# A helical minibinder against a Pseudomonas aeruginosa response regulator

The surface covered by the binder lay on a response regulator from Pseudomonas aeruginosa, where a helix bearing hydrophobic and polar side chains ran beside loops carrying aspartates, prolines and phenylalanines.

Target sequence: TTANIWIPAVPRTPESARTGNGATPQAPSESERVRLSCRVLVVDDDPLVLNNTAAMLEDLGCSVLKADSGSLALEILTATPELDILLTDQAMPRMNGSQLVERVMAQGRPLKMALATGFAEKIEGAAAQLPKLAKPFGQEELYLFLTGTLQAG

Starting binder, with 86 residues and three helices: DGYMKNYLKRKYDSHKRNYRFNRREYKKTKSKRLKRRYKRQIKLSKIQIKLTKEYINLLEKIGATDEEYEEVDKLLKDFRRKLLEQ

Predicted complex (target, then binder):
């Protein structure tokens, strides 16, 4: 497919949506959020982060698959052609997020991809062009990333 | 090489950042459901900070190999999985 169809329904006004110097847009309150319906593969070798990120996505309405390694992520991708989003951690042993993304890019499938990056991590190569979500993040930041940054890319 | 040594040290710093972040979010949120989730993450992060620091100190003291750092990383991850089952 060519595009993700989980576009946010939250109206934007020019003044209220305008970011000030250094300020970021605020997520709508929980009662104002649009329920998302995207299907996400989350990859992170840390069980605490993997479980928590998946829970946040599920609370937002997403269907979530979890992988604790790049290798398992590739297996799941092969078995699951109908995924919309790959959200992968960068700093993983053996196969890091950049390496995973590059392998997935070589497959040419219609998949939105994003990296979750820690402090001061540099991303090089083809993966450097992907949207990045800075760790640590909460539910509001994840919602804004999915509906704004990732949707636009 | 030192890759797993540096990775485990970065993981320790990450647990500290997670702890501080979850404490801030716990104070901010009005949702009982989210408060409960943040409280659990605070508790888990505190345990991980203590354990990871103790193992890093031991590994440095014994001049551990990068393979030994990797084995400790696996052990800590298995422990985290067991905590999540509770």
């Amino acid at each position: 497919t060519t595009a993700n169809i989980w576009i946010p329904a939250v109206p934007r006004t020019p003044e209220s949506a305008r970011t000030g110097n250094g300020a970021t847009p605020q997520a709508p309150s929980e009662s104002e959020r649009v329920r998302l319906s995207c299907r996400v593969l989350v990859v992170d070798d840390d069980p605490l982060v993997l479980n928590n990120t998946a829970a946040m996505l599920e609370d937002l309405g997403c269907s979530v698959l979890k992988a604790d390694s790049g290798s398992l992520a590739l297996e799941i991708l092969t078995a699951t052609p109908e995924l919309d989003i790959l959200l992968t951690d960068q700093a993983m042993p053996r196969m890091n997020g950049s390496q995973l993304v590059e392998r997935v890019m070589a497959q040419g499938r219609p998949l939105k991809m994003a990296l979750a990056t820690g402090f001061a991590e540099k991303i090089e190569g083809a993966a450097a062009q992907l949207p990045k979500l800075a760790k640590p993040f909460g539910q509001e930041e994840l919602y804004l990333f999915l509906t704004g940054t990732l949707q636009a890319g | 090489d030192g890759y797993m040594k540096n990775y485990l040290k970065r993981k320790y710093d990450s647990h500290k950042r997670n702890y501080r972040f979850n404490r801030r979010e716990y104070k901010k949120t009005k949702s009982k459901r989210l408060k409960r989730r943040y409280k659990r993450q605070i508790k888990l992060s505190k345990i991980q900070i203590k354990l990871t620091k103790e193992y890093i100190n031991l590994l440095e003291k014994i001049g551990a190999t990068d393979e030994e750092y990797e084995e400790v990383d696996k052990l800590l991850k298995d422990f985290r999985r067991k905590l999540l089952e509770q």

Nothing was measured in a laboratory: every structure and outcome was computed. Each trial mutated the best design so far, the parent sequence. Throughout, the mutated residues are the binder's and their contact partners are the target's.

## Around the target's helix and its neighbouring loops

Trial 1 combined Y3E, F21L, L34V and R37M. Tyr3 had hydrogen-bonded to the Met92 backbone, Phe21 had covered Pro136, Phe137 and Gly138, and Leu34 had grazed Glu30 and Gln139. Arg37 had engaged Met56, Asp59 and Gln139. Relative to the parent sequence, predicted binding was far worse. No reliable complex emerged, so blame could not be assigned.

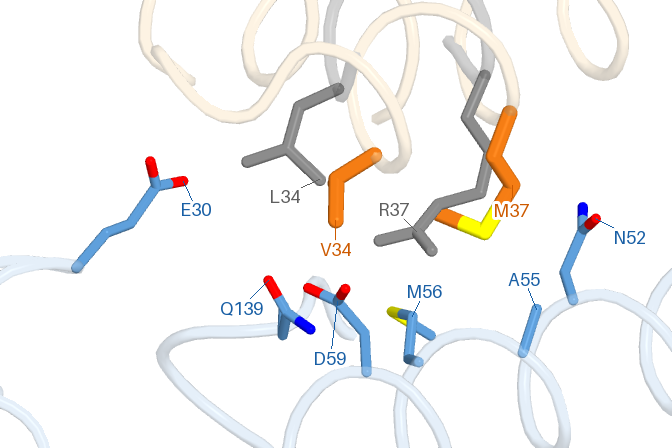
R37M and L34V near the target's Glu30, Met56, Asp59 and Gln139, with old side chains gray, new ones orange and target residues blue. In every panel, a dashed line is a polar contact in that particular model; the description keeps to bonds found in a majority of the models.

Trial 2 made K77Y, replacing a helix 3 lysine that lay against Pro47 and formed a salt bridge with Asp45. Modelled binding afterwards was greatly reduced, with no dependable pose. A bulky, uncharged ring may have fitted poorly there.

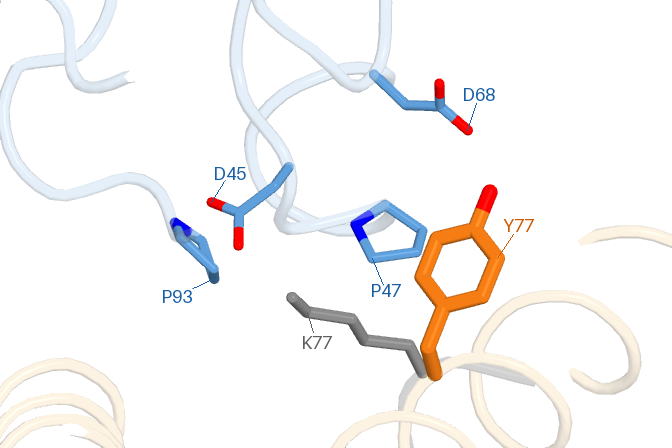
K77Y laid onto the earlier pose, near the target's Asp45 and Pro47.

Trial 3 made L34F in helix 2, where leucine had only brushed Glu30 and Gln139. The variant was predicted to outperform the parent sequence, and replaced it. Phe34 rested against Gln139, perhaps because the larger ring spanned a gap.

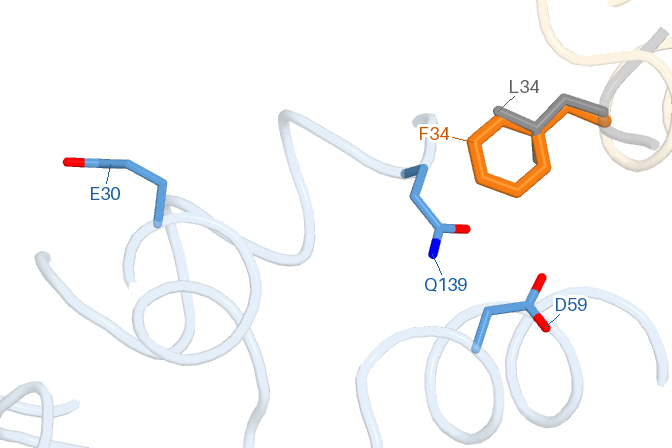
L34F beside the target's Glu30, Asp59 and Gln139.

Trial 4 brought E70K, D73E, K77V and R80Y to helix 3. Glu70, Lys77 and Arg80 had formed salt bridges with Arg94, Asp45 and Asp46 respectively, while Asp73 sat near the like-charged Asp45. The computed direction of binding was downward. Those bridges vanished and Glu73 still faced Asp45, although Val77 touched Pro47 and Tyr80 touched Leu48. The combined loss of charge pairing may have been responsible.

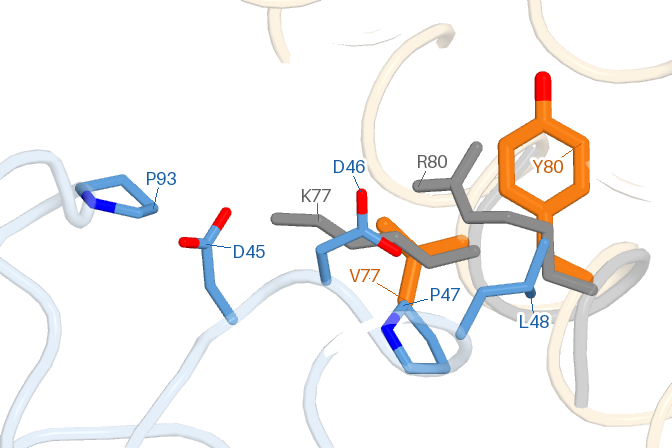
K77V and R80Y near the target's Asp45, Asp46, Pro47 and Leu48.

Trial 5 tested F21V, removing the helix 1 ring that lay across Pro136, Phe137 and Gly138. With this change, the binder was expected to bind more loosely. Valine reached only Pro136, suggesting that this loop needed a broad side chain.

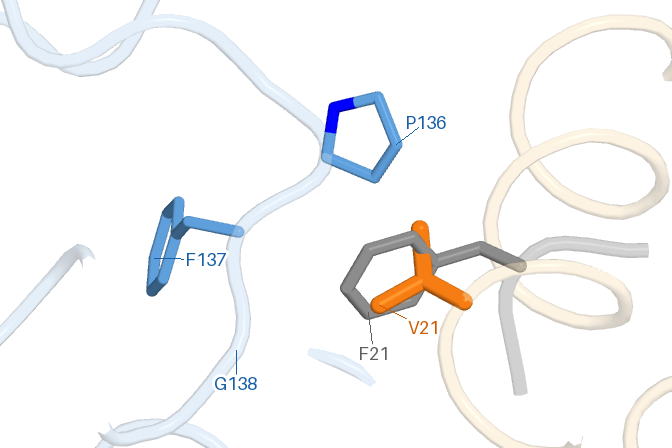
F21V against the target's Pro136, Phe137 and Gly138.

Trial 6 made R81N, where arginine had leaned on Pro47 and paired with Asp68. The variant's predicted grip was looser than before. Asparagine retained Pro47 but lost the salt bridge, so arginine's reach and charge probably mattered.

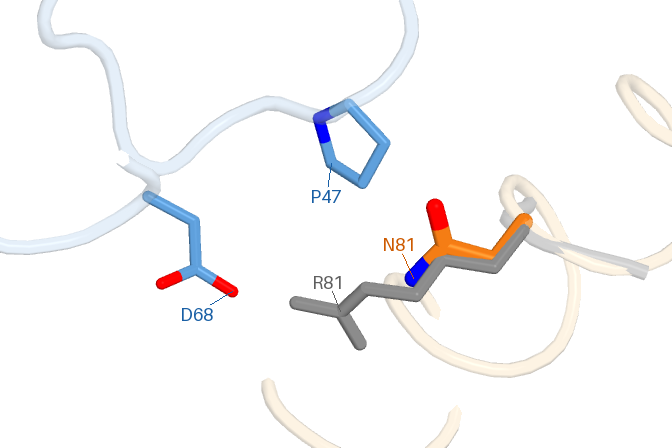
R81N near the target's Pro47 and Asp68.

Trial 7 joined R37K, Q48K, K77Q and L84M. Arg37 had contacted Asn52, Ala55, Met56, Asp59 and Gln139, and Gln48 had skimmed Leu48. Lys77 had paired with Asp45, and Leu84 had nestled against Pro47, Leu48 and Asn51. Compared with the parent sequence, predicted binding was much worse. Without a trustworthy pose, contacts offered no explanation.

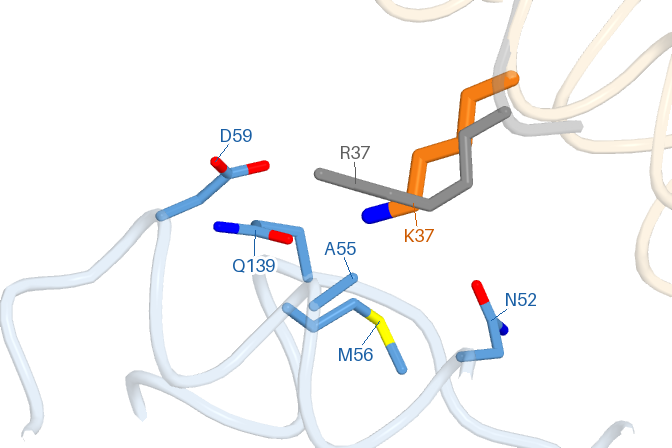
R37K laid onto the earlier pose, near the target's Met56, Asp59 and Gln139.

## Leu48, Val49 and the surrounding surface

Trial 8 paired N18Y with R80I. Asn18 had hardly reached Val49 and Pro136, while Arg80 had bridged to Asp46 and touched Pro47 and Leu48. Modelled binding improved, and both mutations entered the parent sequence. Tyr18 settled against Leu48 and Val49 and hydrogen-bonded to Asn52. Ile80 kept the nonpolar contacts, and the binder's His15 and Gln48 now hydrogen-bonded to Asp46. Fuller coverage of the hydrophobic patch plausibly helped, though neither mutation was tested alone.

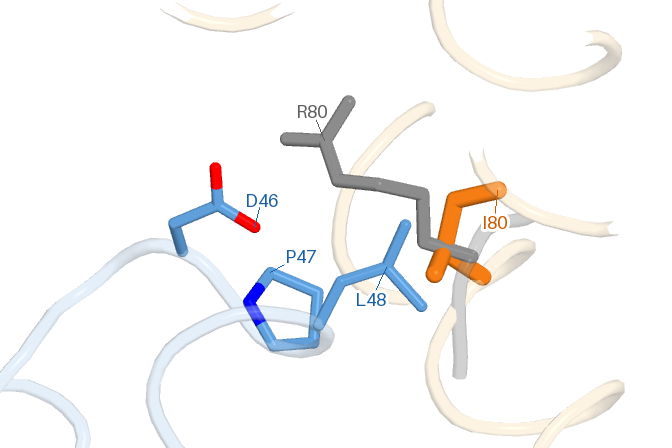
R80I beside the target's Asp46, Pro47 and Leu48.

Trial 9 combined M4W, Q41L, I49V and L75E. Met4 had touched Pro93 and Gln41 had touched Asn52, while Ile49 and Leu75 had no lasting partners. The variant was predicted to surpass the parent sequence, and all four mutations were carried forward. In a shifted pose, Trp4 lay on Pro93 and Leu41 reached both Leu48 and Asn52. The binder's Tyr3 gained a hydrogen bond to the target's Arg94 backbone. Extra nonpolar packing may have contributed, but no single mutation could be credited.

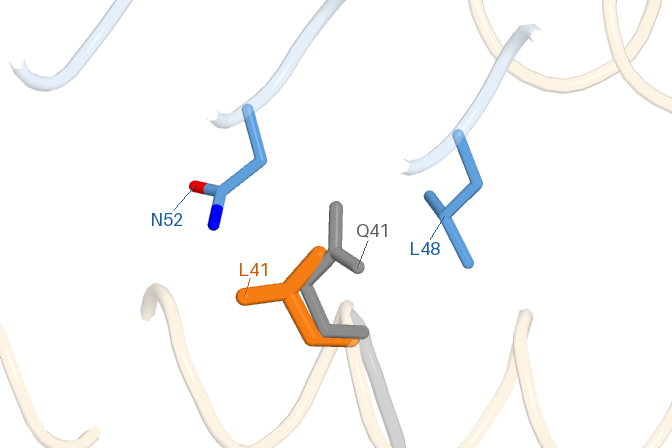
Q41L near the target's Leu48 and Asn52, with the old binder laid onto the new pose.

## The flanks and centre of the interface

Trial 10 made the reversal F34L, with the ring now resting on Glu30. Computed binding moved in neither direction, and the parent sequence stayed. Leucine merely grazed Asp59, so the ring's earlier advantage apparently depended on the surrounding sequence or pose.

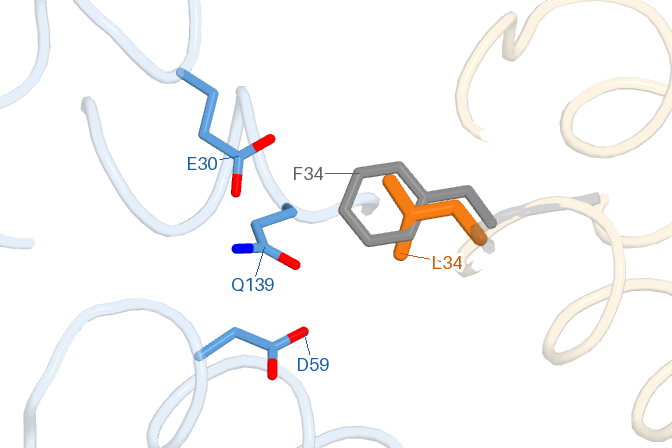
F34L near the target's Glu30, Asp59 and Gln139.

Trial 11 introduced D13M, Y18W, R37M and K53V. Tyr18 had covered Val49, Lys135 and Pro136, and Arg37 had paired with Asp59. Asp13 and Lys53 had no steady contacts. The variant was expected to bind about as before, and was set aside. The pose shifted, Trp18 additionally reached Phe137, and Met37 only brushed Asn52. Either the lost bridge mattered little or gains offset it.

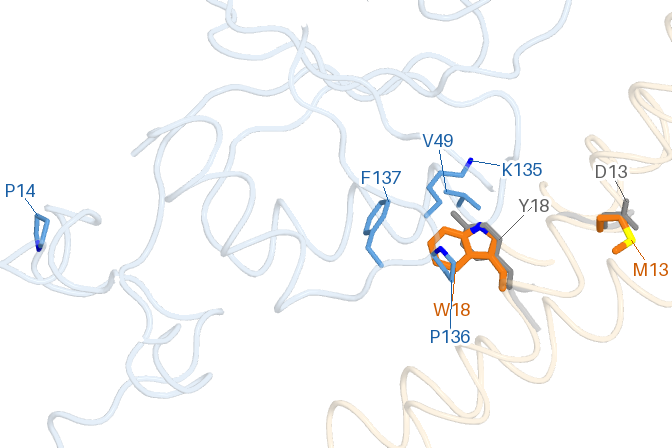
Y18W and D13M, with the target's Val49, Lys135, Pro136 and Phe137.

Trial 12 comprised W4A, L41Y, E70D and F79W. Trp4 had touched Pro93, Leu41 had touched Leu48 and Asn52, Glu70 had paired with Arg94, and Phe79 had no regular partner. The predicted grip was about as tight as before, leaving the parent sequence in place. As the pose moved, Ala4 lost Pro93, Asp70 kept its bridge, and Tyr41 added a hydrogen bond to Asn51. Losses and gains may have balanced.

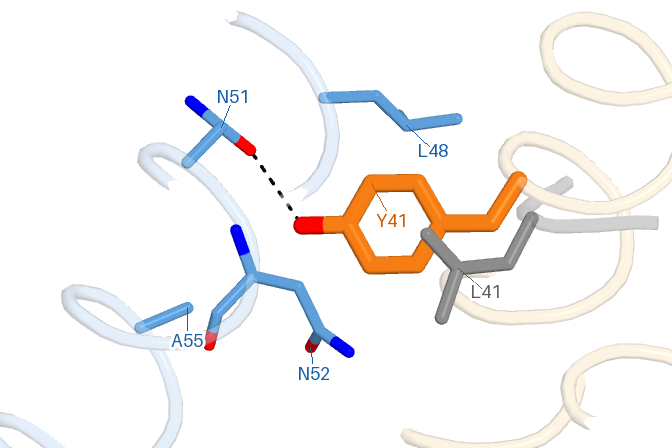
L41Y among the target's Leu48, Asn51, Asn52 and Ala55.

## The aspartates and the Pro93 loop

Trial 13 combined Y7F, D13L, Y55V and K77N. Tyr7 had touched Pro93 and hydrogen-bonded to Asp45, and Lys77 had engaged Asp45 and Pro47. Asp13 and Tyr55 had no stable contacts. Relative to the parent sequence, which was retained, predicted binding was about the same. Phe7 lay against Met92 and Pro93, and Asn77 kept only Pro47. The binder's Lys11 now paired with the target's Asp45, possibly compensating.

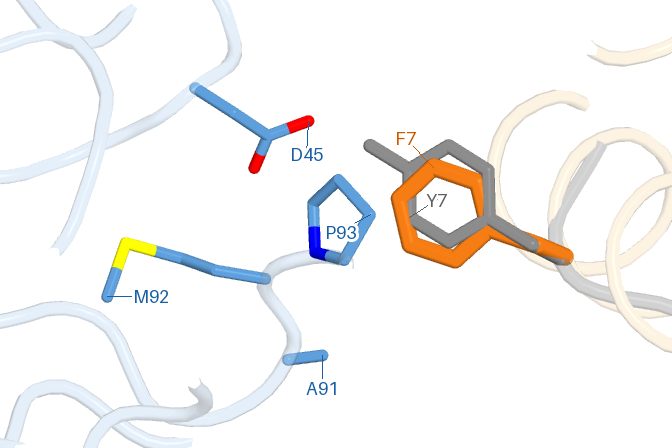
Y7F near the target's Asp45, Met92 and Pro93.

Trial 14 made R17A, F34L, I62Y and A64G. Arg17 had rested on Phe119 and Phe34 on Glu30, while Ile62 and Ala64 lacked steady partners. Modelled binding was reduced. Ala17 and Leu34 made only glancing contacts, and the binder's Tyr3 lost the target's Pro93 and Arg94. Since F34L alone had been neutral, the other mutations or the combination probably caused the decline.

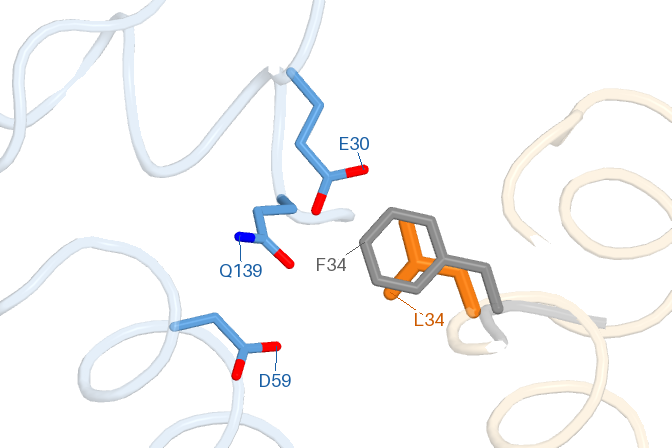
F34L beside the target's Glu30, Asp59 and Gln139.

Trial 15 isolated E70D, shortening the glutamate paired with Arg94. The variant was predicted to match the parent sequence, and was not adopted. The salt bridge survived, suggesting that either acid could reach.

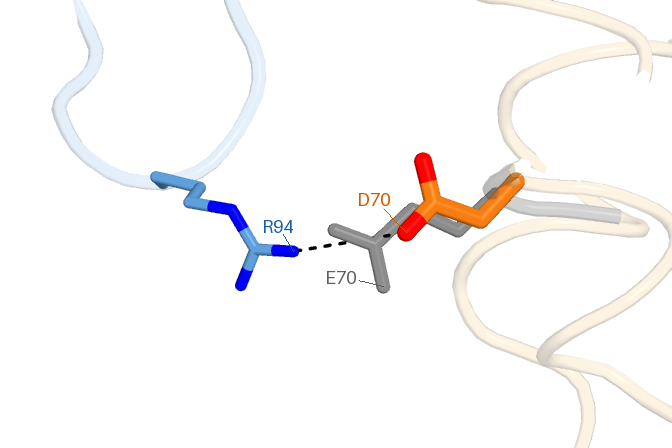
E70D opposite the target's Arg94.

Trial 16 combined K16W, R33S, E75F and L76I. Of the replaced residues, only Arg33 had a steady partner, forming a salt bridge with Asp59. Computed binding went neither up nor down, so the parent sequence remained. Ser33 lost that contact, and in a shifted pose the binder's Tyr18 traded the target's Lys135 and Pro136 for Leu48 and Asn52. The bridge seemed dispensable in this setting.

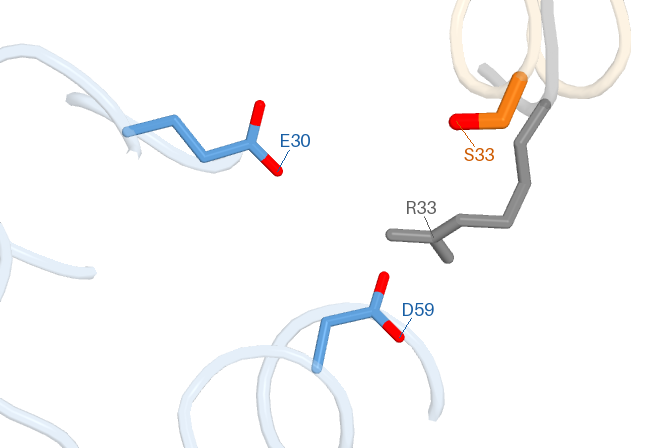
R33S near the target's Glu30 and Asp59.

## What the target wanted from a binder

The best design came from trial 9 and carried M4W, N18Y, L34F, Q41L, I49V, L75E and R80I. It had a confidently modelled interface and was predicted to bind far better than the starting design.

Final sequence: DGYWKNYLKRKYDSHKRYYRFNRREYKKTKSKRFKRRYKRLIKLSKIQVKLTKEYINLLEKIGATDEEYEEVDKELKDFIRKLLEQ

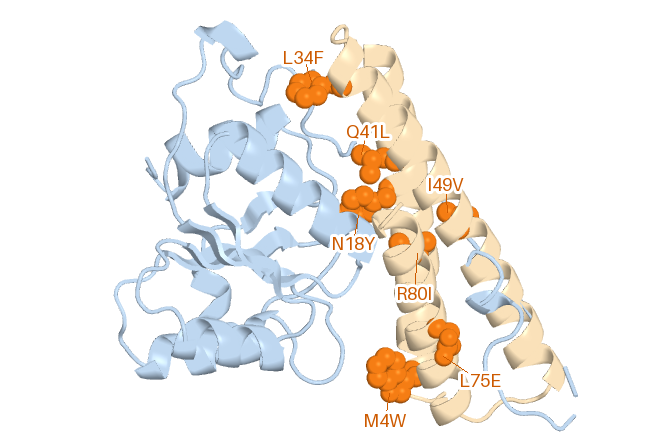
The final complex, with the target pale blue, the binder pale orange and side chains that differ from the start as orange spheres.

The predictions favored nonpolar coverage of the target's Pro47, Leu48 and Val49, supplied by the binder's Tyr18, Leu41, Leu44, Ile80 and Leu84. They favored broad aromatic side chains at binder positions 18 and 21, against the target's Pro136 loop. The binder's Tyr3, Trp4 and Tyr7 covered the target's Pro93, although Trp4 appeared replaceable.

Among charged contacts, the clearest support was for the binder's Arg81 opposite the target's Asp68. Either acid served at binder position 70, and individual bridges to the target's Asp59 appeared negotiable. The predictions argued against shrinking the binder's Phe21 or Arg81, placing tyrosine at position 77, or stripping several salt bridges from helix 3 at once.